Mutations in an antibody Fv designed against an FHA domain-containing protein

The target is an FHA domain-containing protein from Pentapetalae, possibly a single domain of it: MVNLDKKSEGRSRVDRDADNLQLQQLEEKDVVSSVATVLSDLCGPGEWMPMEKLHAELLEQYSSVWHHSRVRRYLTSEDWPGPESKGKPWYGLLMLLRKYPEHFVINTRSKGRVTLEFVSLVSLLS

The starting Fv, with heavy and light chains each numbered sequentially, is: VH: EVQLVESGGGLVQPGRSLRLSCAASGFTFSDYAMNWVRQAPGKGLEWVSGINSDGRYISYADSVQGRFTISRDNGKNSLYLQMNSLRAEDTALYFCAKGGWGGSSFSEFDVWGQGTMVTVSS VL: QSELTQPRSVSGSPGQSVTISCTGSSSYNGRGFMVHWYQQHPGKAPKLLISGNRFRASGVPDRFSGSKSGNTASLTISGLQAEDEADYYCQSRKSRTGIKVFGTGTDVTVL

Predicted complex (target, then binder):
Amino acid sequence: MVNLDKKSEGRSRVDRDADNLQLQQLEEKDVVSSVATVLSDLCGPGEWMPMEKLHAELLEQYSSVWHHSRVRRYLTSEDWPGPESKGKPWYGLLMLLRKYPEHFVINTRSKGRVTLEFVSLVSLLS
Amino acid sequence: EVQLVESGGGLVQPGRSLRLSCAASGFTFSDYAMNWVRQAPGKGLEWVSGINSDGRYISYADSVQGRFTISRDNGKNSLYLQMNSLRAEDTALYFCAKGGWGGSSFSEFDVWGQGTMVTVSS
Amino acid sequence: QSELTQPRSVSGSPGQSVTISCTGSSSYNGRGFMVHWYQQHPGKAPKLLISGNRFRASGVPDRFSGSKSGNTASLTISGLQAEDEADYYCQSRKSRTGIKVFGTGTDVTVL
């Protein structure tokens, strides 16, 4: 765990911004690792998990562990308040997983007006 | 609407072979994993084999590994089960089962056919 | 030698609740234990009721509900009705494989 109690006395604003970015990157990679673990536990070879169900499972398994507000944002759509989230509470999680195509494959299906997203691991599809 | 129709069952002697077919309609067959599930008379459900949408990922129950071969032809919307070296314990009603569309790819079986009966007896 | 064990039978009177357990063998870890539930009337094909422990399939009444704790999943039928008399199966996936496993089945009787 990165030490969040760093003293900022005598440090420039640029140094503090760099520290905060690094901490955010570590938290993001921890969430990514946790999601990959859930997918590897729940999906077999060639299988996909709907984003709604993945999100629900992450809430069940990790909500008590992911207390910190910066980590909890990946379980919500608060960074995407506009219409692009389409009211999906997993939208932030979807956007996070799209940043890591080396780990996750996302497939989108439409049936009429309904758009559904599915995710799997590169390792489960290779 | 969505339909799965199995065929190819029958009475055979032990050691012989049968090939089951499942004709699919009412959905985009090539988008879905497909499975065979069997049920011996008066007994419970037993999963037999599954194949993913493009045929690259195949799994078998231990009881049929090495004897049965699952395949699909997405151009014909058809699923197949080649059953070799049949045994009396393979006697069962064989169902074709589909994974769910879009939101149901958890390996659940959301649409089932009515089954085709395979009887292996001397 | 089933990896998923269910009670052989359960019974209840109309309007009551019954609960069917599905317990994974020691080879399951609770984290990766995900269960689907099916209803089968005599002479009929099975029908999906619940997927992913708790998600009702389309058209399934809300008196059917599912939950999971550790290696045990539960299907609850509240407000029991005569048409609920059937066999019920849980189904899961053997960890880190593509192999699917059905539970031993439960005969539900409405008294």
């Amino acid at each position: 765990m990165v030490n969040l109690d760093k003293k900022s006395e005598g440090r420039s604003r640029v140094d503090r911004d760099a520290d905060n970015l690094q901490l955010q990157q570590l938290e993001e990679k921890d969430v990514v690792s946790s999601v990959a673990t859930v997918l590897s536990d729940l999906c077999g070879p060639g299988e996909w998990m709907p984003m709604e169900k993945l999100h629900a499972e992450l809430l069940e398994q990790y909500s008590s562990v992911w207390h910190h507000s910066r980590v909890r944002r990946y379980l919500t759509s608060e960074d995407w308040p506009g219409p692009e989230s389409k009211g999906k509470p997993w939208y932030g999680l979807l956007m996070l997983l799209r940043k890591y195509p080396e780990h996750f494959v996302i497939n989108t299906r439409s049936k009429g007006r309904v758009t559904l997203e599915f995710v799997s691991l590169v390792s489960l599809l290779s | 609407e969505v339909q799965l129709v199995e065929s190819g069952g029958g009475l055979v002697q032990p050691g012989r072979s049968l090939r089951l077919s499942c004709a699919a309609s009412g959905f985009t067959f090539s988008d879905y994993a497909m499975n065979w599930v069997r049920q011996a008379p008066g007994k419970g459900l037993e999963w037999v084999s599954g194949i993913n949408s493009d045929g690259r990922y195949i799994s078998y129950a231990d009881s049929v590994q090495g004897r049965f071969t699952i395949s699909r032809d997405n151009g014909k919307n058809s699923l197949y089960l080649q059953m070799n070296s049949l045994r009396a314990e393979d006697t069962a009603l064989y169902f074709c089962a589909k994974g769910g569309w879009g939101g149901s790819s958890f390996s659940e079986f959301d649409v089932w056919g009515q089954g085709t009966m395979v009887t292996v007896s001397s | 030698q089933s990896e998923l064990t269910q009670p052989r039978s359960v019974s209840g009177s109309p309007g009551q609740s019954v609960t069917i357990s599905c317990t994974g063998s020691s080879s399951y870890n609770g984290r990766g234990f995900m269960v689907h539930w099916y209803q089968q009337h005599p002479g009929k094909a099975p029908k999906l009721l619940i997927s992913g422990n708790r998600f009702r399939a389309s058209g399934v009444p809300d008196r059917f509900s599912g939950s999971k704790s550790g290696n045990t999943a539960s299907l609850t039928i509240s407000g029991l009705q005569a048409e609920d008399e059937a066999d019920y199966y849980c189904q899961s996936r053997k960890s880190r494989t593509g192999i699917k496993v059905f539970g031993t089945g439960t005969d539900v009787t409405v008294l």

All structures and outcomes here are model predictions, and none has been tested by experiment.

The first candidate carries light R96L and is predicted to bind far more weakly than its parent, the starting design. In CDR-L3, light R96 forms a salt bridge with target D41, which leucine cannot do. The mutant gives no reliable model of the complex, so its contacts are unknown, but loss of the charge pair is a plausible cause. The arginine stays.

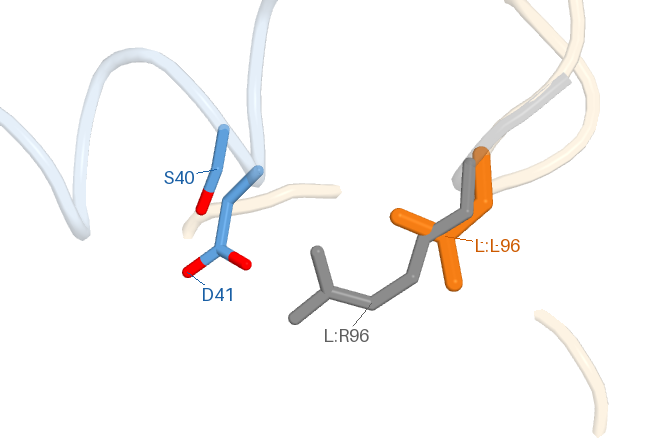
Light R96L beside target S40 and D41, with the old side chain in gray, the new one in orange and target residues in blue. The close-ups each come from a single predicted structure, whose polar contacts are dashed; the discussion ignores those that don't recur across predictions.

Following light G32R, predicted binding is reduced. This CDR-L1 glycine only grazes target D41 and L42. Arginine lies against both, forms a salt bridge with D41 and hydrogen bonds to target Y62. However, light R31 loses its own bridge to D41, and light R93 loses contact with target G44. The new arginine may be competing for an acid that already has partners, and it is not kept.

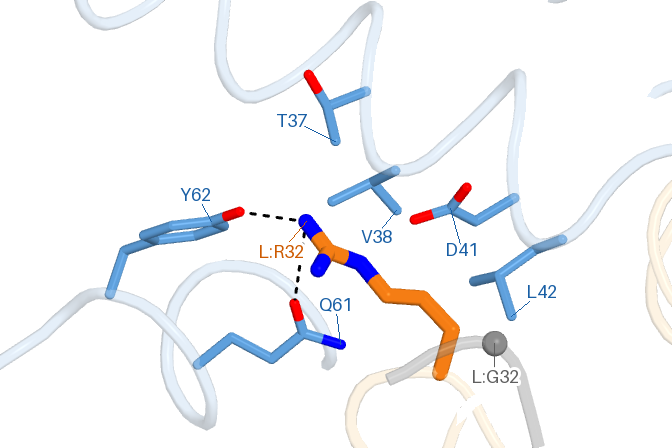
Light G32R with nearby target residues, including D41, L42 and Y62.

Light G98A is probably a neutral change for binding, according to the model. The CDR-L3 glycine makes slight contact with target P45, and alanine brushes target G44 and E47 as well. Light N29 gains a hydrogen bond to target D41, while light R93 comes away from G44. A methyl group seems to fit here without burying much surface. The parent is unchanged.

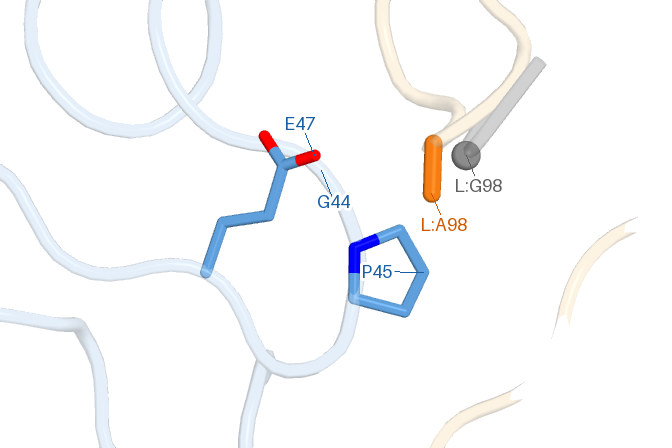
Light G98A beside target G44, P45 and E47.

Heavy F106N is a predicted gain for binding. The CDR-H3 phenylalanine rests against target M49 and K53, whereas the smaller, polar asparagine only just reaches M49. Heavy Y32 gains a hydrogen bond to target R109, while light R54 loses its bond to the backbone of target A56 and light R93 loses contact with target G44. The local contacts do not explain the gain, though removing the ring may let the loops settle differently. This candidate becomes the parent.

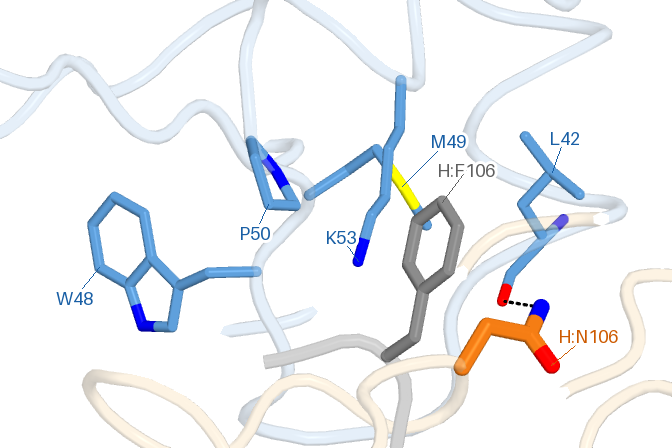
Heavy F106N with target M49, K53 and their neighbours.

The heavy N52Y candidate is expected to engage the target much less strongly than the parent does. In CDR-H2, the asparagine has no lasting contact with the target. Tyrosine lies along target G46 and E47 and hydrogen bonds to E47 and the backbone of target P45, and heavy D31 gains a salt bridge with target R109. But heavy Y57 loses its packing against target L125 and its backbone bonds to target L125 and S126. The new ring probably disturbs a more valuable neighbour, and the mutation is dropped.

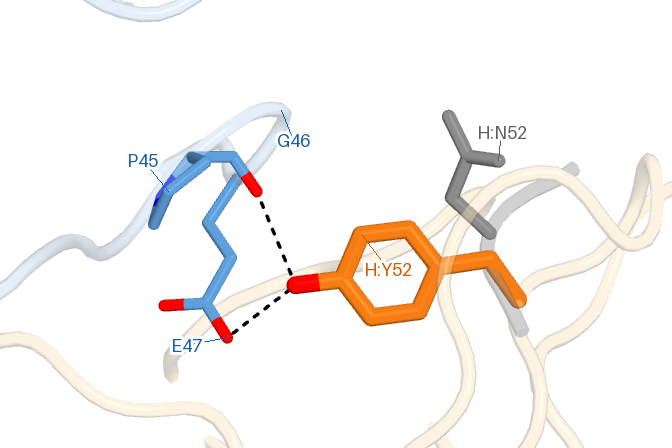
Heavy N52Y beside target P45, G46 and E47.

With light M34Y, candidate and parent are predicted to bind about equally well. The CDR-L1 methionine sits against target L42 and M49, and tyrosine keeps those contacts while extending to target K53. This largely nonpolar patch appears to accept either a flexible or an aromatic side chain. Methionine is retained.

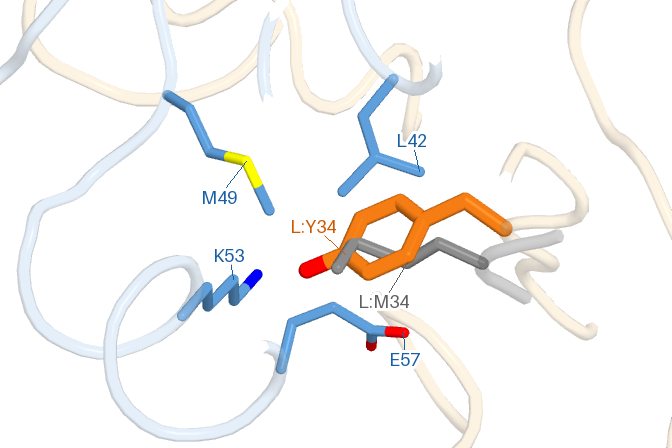
Light M34Y with target L42, M49, K53 and E57.

After light R93H, modelled binding is enhanced. Both side chains at this CDR-L3 position hydrogen bond to the backbone of target D41 and L42 and lean on L42, though histidine gives up contact with target C43. Elsewhere, light G32 gains a backbone hydrogen bond to D41, and heavy W101 moves from target N107 to target K111 and L116. Heavy Y32 loses its bond to target R109, and light R31 its packing against target Q61. A compact ring that preserves the backbone bonds may allow a better overall fit. The parent is now heavy F106N + light R93H.

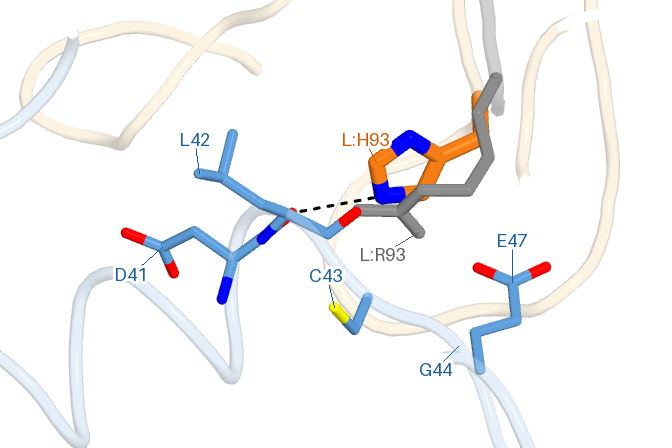
Light R93H beside target D41, L42, C43, G44 and E47.

The model marks light T97I as probably a worse binder. The CDR-L3 threonine skims target C43, G44 and P45, and isoleucine skims only G44 and P45. Light R31 gains contact with target Q61, but light G32 loses its bond to target D41 and light K68 loses its salt bridge with target E60. The larger, nonpolar side chain seems to find little to bury, and the cost may lie in these indirect changes. Threonine stays.

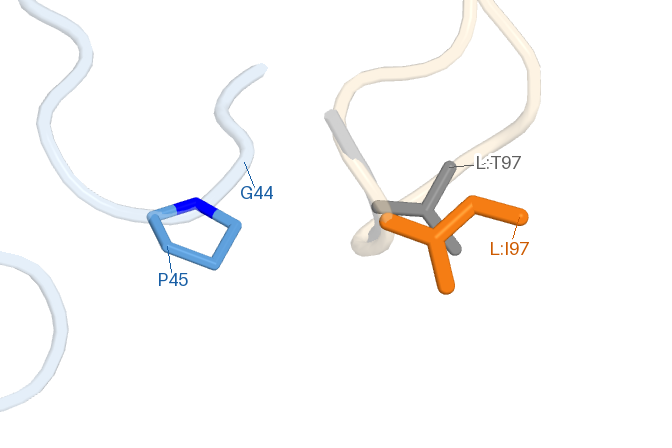
Light T97I beside target G44 and P45.

Heavy G102D is binding-neutral in the prediction. The CDR-H3 glycine is in marginal contact with target R109 and F118. Aspartate lies against R109, forms a salt bridge with it and hydrogen bonds to target N107, while heavy S105 gains a backbone bond with target W48. The cost of stripping water from the new charge may cancel these gains. The mutation is not carried forward.

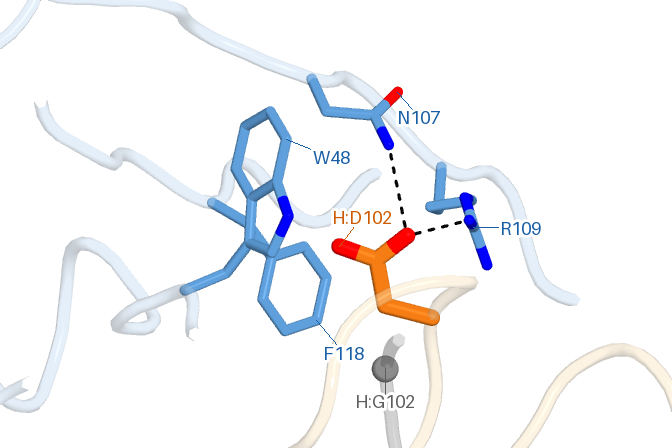
Heavy G102D with target W48, N107, R109 and F118, the old binder laid onto the new pose.

The heavy D31Q candidate is predicted to hold the target less strongly than the parent does. In CDR-H1, the aspartate sits against target R109 and forms a salt bridge with it. Glutamine makes only a hydrogen bond to that arginine. With no other contacts changing, the negative charge is the likely source of the difference, and aspartate is kept.

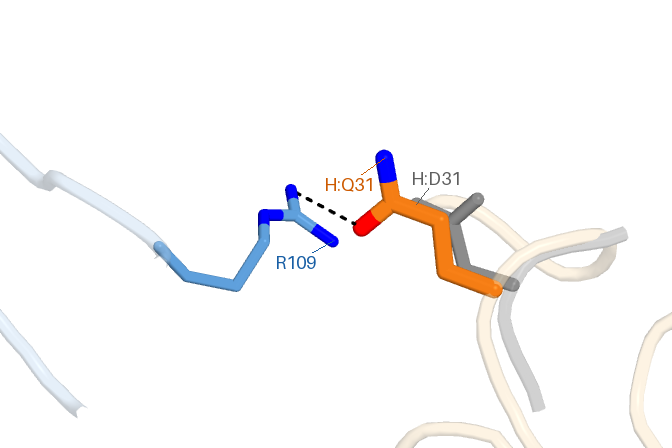
Heavy D31Q beside target R109.

Set against the parent, heavy Y57F has about the same computed binding. The CDR-H2 tyrosine covers target P45, G46 and L125 and hydrogen bonds to the backbone of target L125 and S126. Phenylalanine keeps the packing without those bonds, and heavy S105 gains a backbone bond with target W48. This suggests that the ring matters more than its hydroxyl. The parent keeps tyrosine.

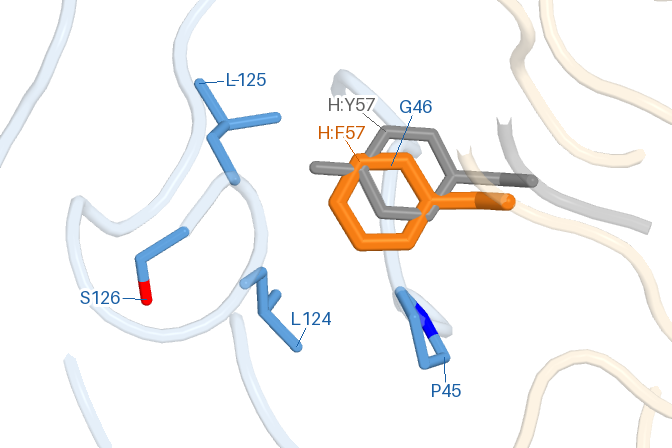
Heavy Y57F with target P45, G46, L124, L125 and S126.

Following heavy S104L, predicted binding is essentially unaltered. The CDR-H3 serine hydrogen bonds to target W48. Leucine bonds to W48 backbone to backbone and nestles among target W48, N107, R109 and F118, while heavy S105 loses contact with target E47. The added packing may only make up for what is lost, and serine remains.

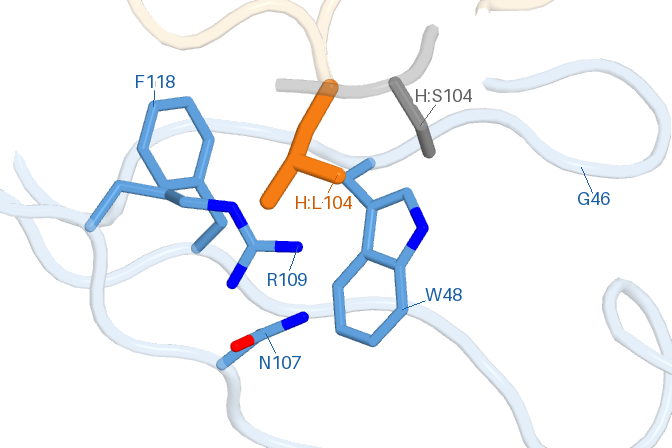
Heavy S104L among target G46, W48, N107, R109 and F118.

Light G98S is modelled as a probable step down in binding. Where the CDR-L3 glycine lightly meets target G44, P45 and E47, serine hydrogen bonds to E47. Light R31 gains a salt bridge with target D41 and contact with target Q61, and heavy S104 bonds to the backbone of target W48, but light G32 loses its bond to D41. These contacts do not clearly explain the loss. Since alanine is tolerated in an earlier parent, the hydroxyl may be more to blame than size. Glycine stays.

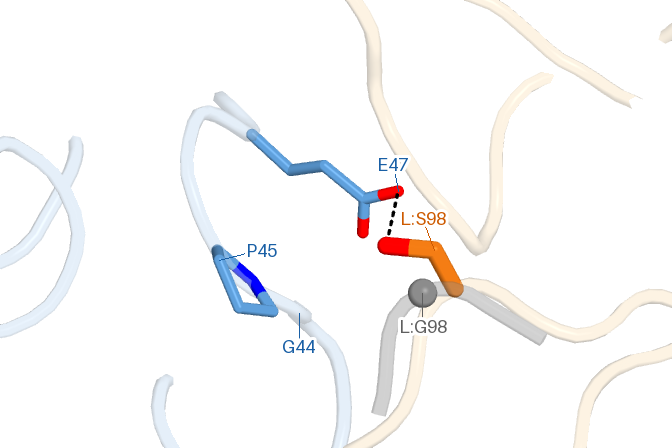
Light G98S beside target G44, P45 and E47.

Heavy G103D is a predicted loss for binding. The CDR-H3 glycine just reaches target R109. With aspartate the binder shifts on the target, and both this residue and heavy S105 make backbone bonds with target W48. Despite these and other new contacts, heavy E108 loses its salt bridge with target K53, light G32 its bond to target D41, and light M34 its packing against target L42. Glycine may permit a loop shape that keeps those contacts aligned, and it is retained.

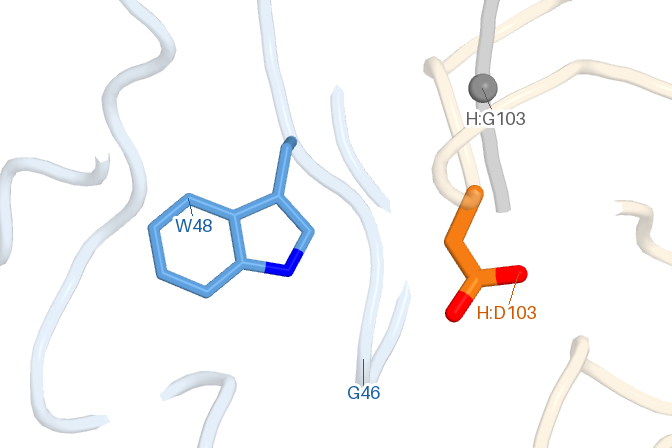
Heavy G103D with target G46 and W48, the old binder laid onto the new pose.

The heavy Y57D candidate is expected to engage the target far less strongly than the parent does. Aspartate still meets target P45 and G46, but loses the tyrosine's contacts with target L125 and S126. Heavy W101 also slips from target K111 and L116 to target N107, and light G32 loses its bond to target D41. Phenylalanine lacks the tyrosine's hydrogen bonds too and is tolerated, so the likely problem is replacing a broad nonpolar ring with a short, charged group. Tyrosine stays.

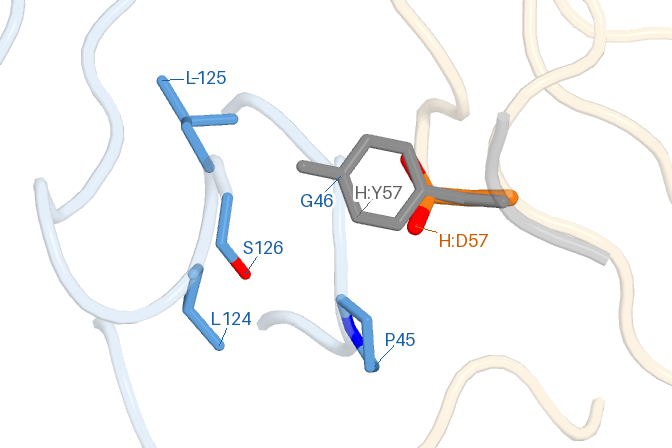
Heavy Y57D with target P45, G46, L124, L125 and S126.

Compared with the parent, light S51L binds much more weakly in the model. This framework serine hydrogen bonds to target K53, whereas leucine merely presses against it. Light N53 gains a hydrogen bond to target E57, and light G32 loses its bond to target D41. Leucine probably crowds the lysine while depriving its charged tip of a polar partner. The mutation is dropped.

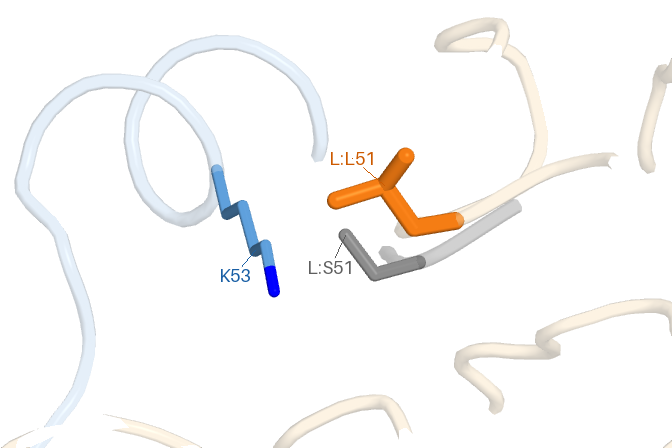
Light S51L beside target K53.

After light H93K, computed binding is reduced. Lysine keeps the histidine's packing and backbone bond at target L42 and adds a salt bridge with target E47, but misses the backbone of target D41. Heavy Y57 loses its packing against target L125, and heavy W101 trades target K111 and L116 for target W48 and N107. As both arginine and lysine fare worse than histidine, shape and hydrogen bond geometry seem to count for more here than positive charge. Histidine is kept.

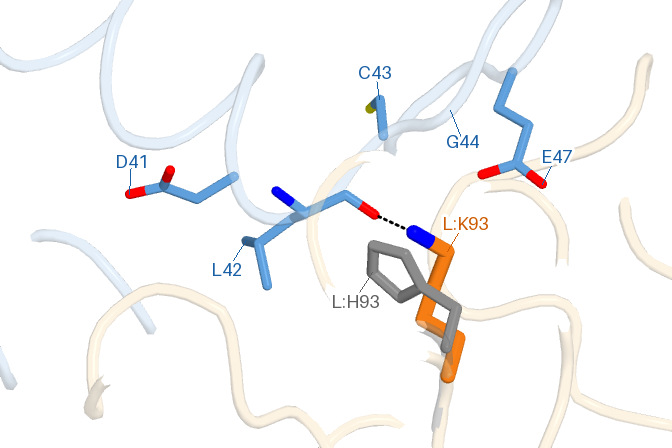
Light H93K beside target D41, L42, C43, G44 and E47.

The best design is heavy F106N + light R93H, which has a confidently modelled interface and is predicted to bind far better than the start: VH: EVQLVESGGGLVQPGRSLRLSCAASGFTFSDYAMNWVRQAPGKGLEWVSGINSDGRYISYADSVQGRFTISRDNGKNSLYLQMNSLRAEDTALYFCAKGGWGGSSNSEFDVWGQGTMVTVSS VL: QSELTQPRSVSGSPGQSVTISCTGSSSYNGRGFMVHWYQQHPGKAPKLLISGNRFRASGVPDRFSGSKSGNTASLTISGLQAEDEADYYCQSHKSRTGIKVFGTGTDVTVL

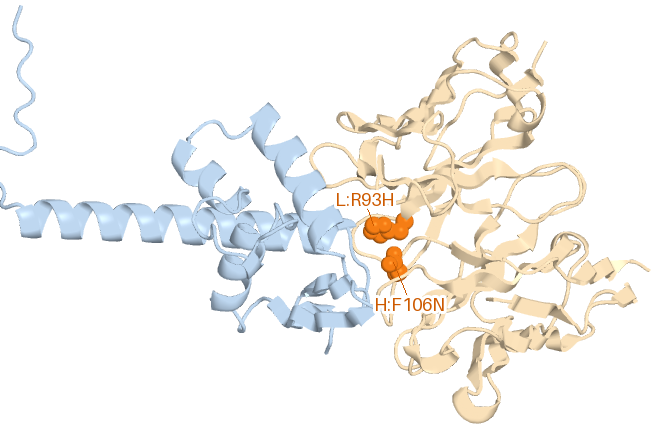
The final complex, with the target in pale blue, the binder in pale orange and the side chains of heavy F106N + light R93H as orange spheres.

Against this target, the predictions favor keeping polar partners for several charged residues: a basic side chain at light 96 for target D41, an acid at heavy 31 for target R109, and a small hydrogen bonding side chain at light 51 for target K53. The final model also pairs heavy E108 with target K53, light K100 with target E47, and light K68 with target E57 and E60, and sets heavy W101 against target S110, K111 and L116, although no mutation tests these directly.

For shape, the predictions favor an aromatic ring at heavy 57 over target P45, G46 and L125, histidine at light 93 against the backbone of target D41 and L42, and asparagine over phenylalanine at heavy 106. Either methionine or tyrosine suits light 34, beside target L42 and M49. They disfavor bulky replacements at light 32, light 51 and heavy 52, aspartate at heavy 57 or 103, isoleucine at light 97 and serine at light 98. An added salt bridge or hydrogen bond is not enough to improve predicted binding, especially when established contacts are lost along with it.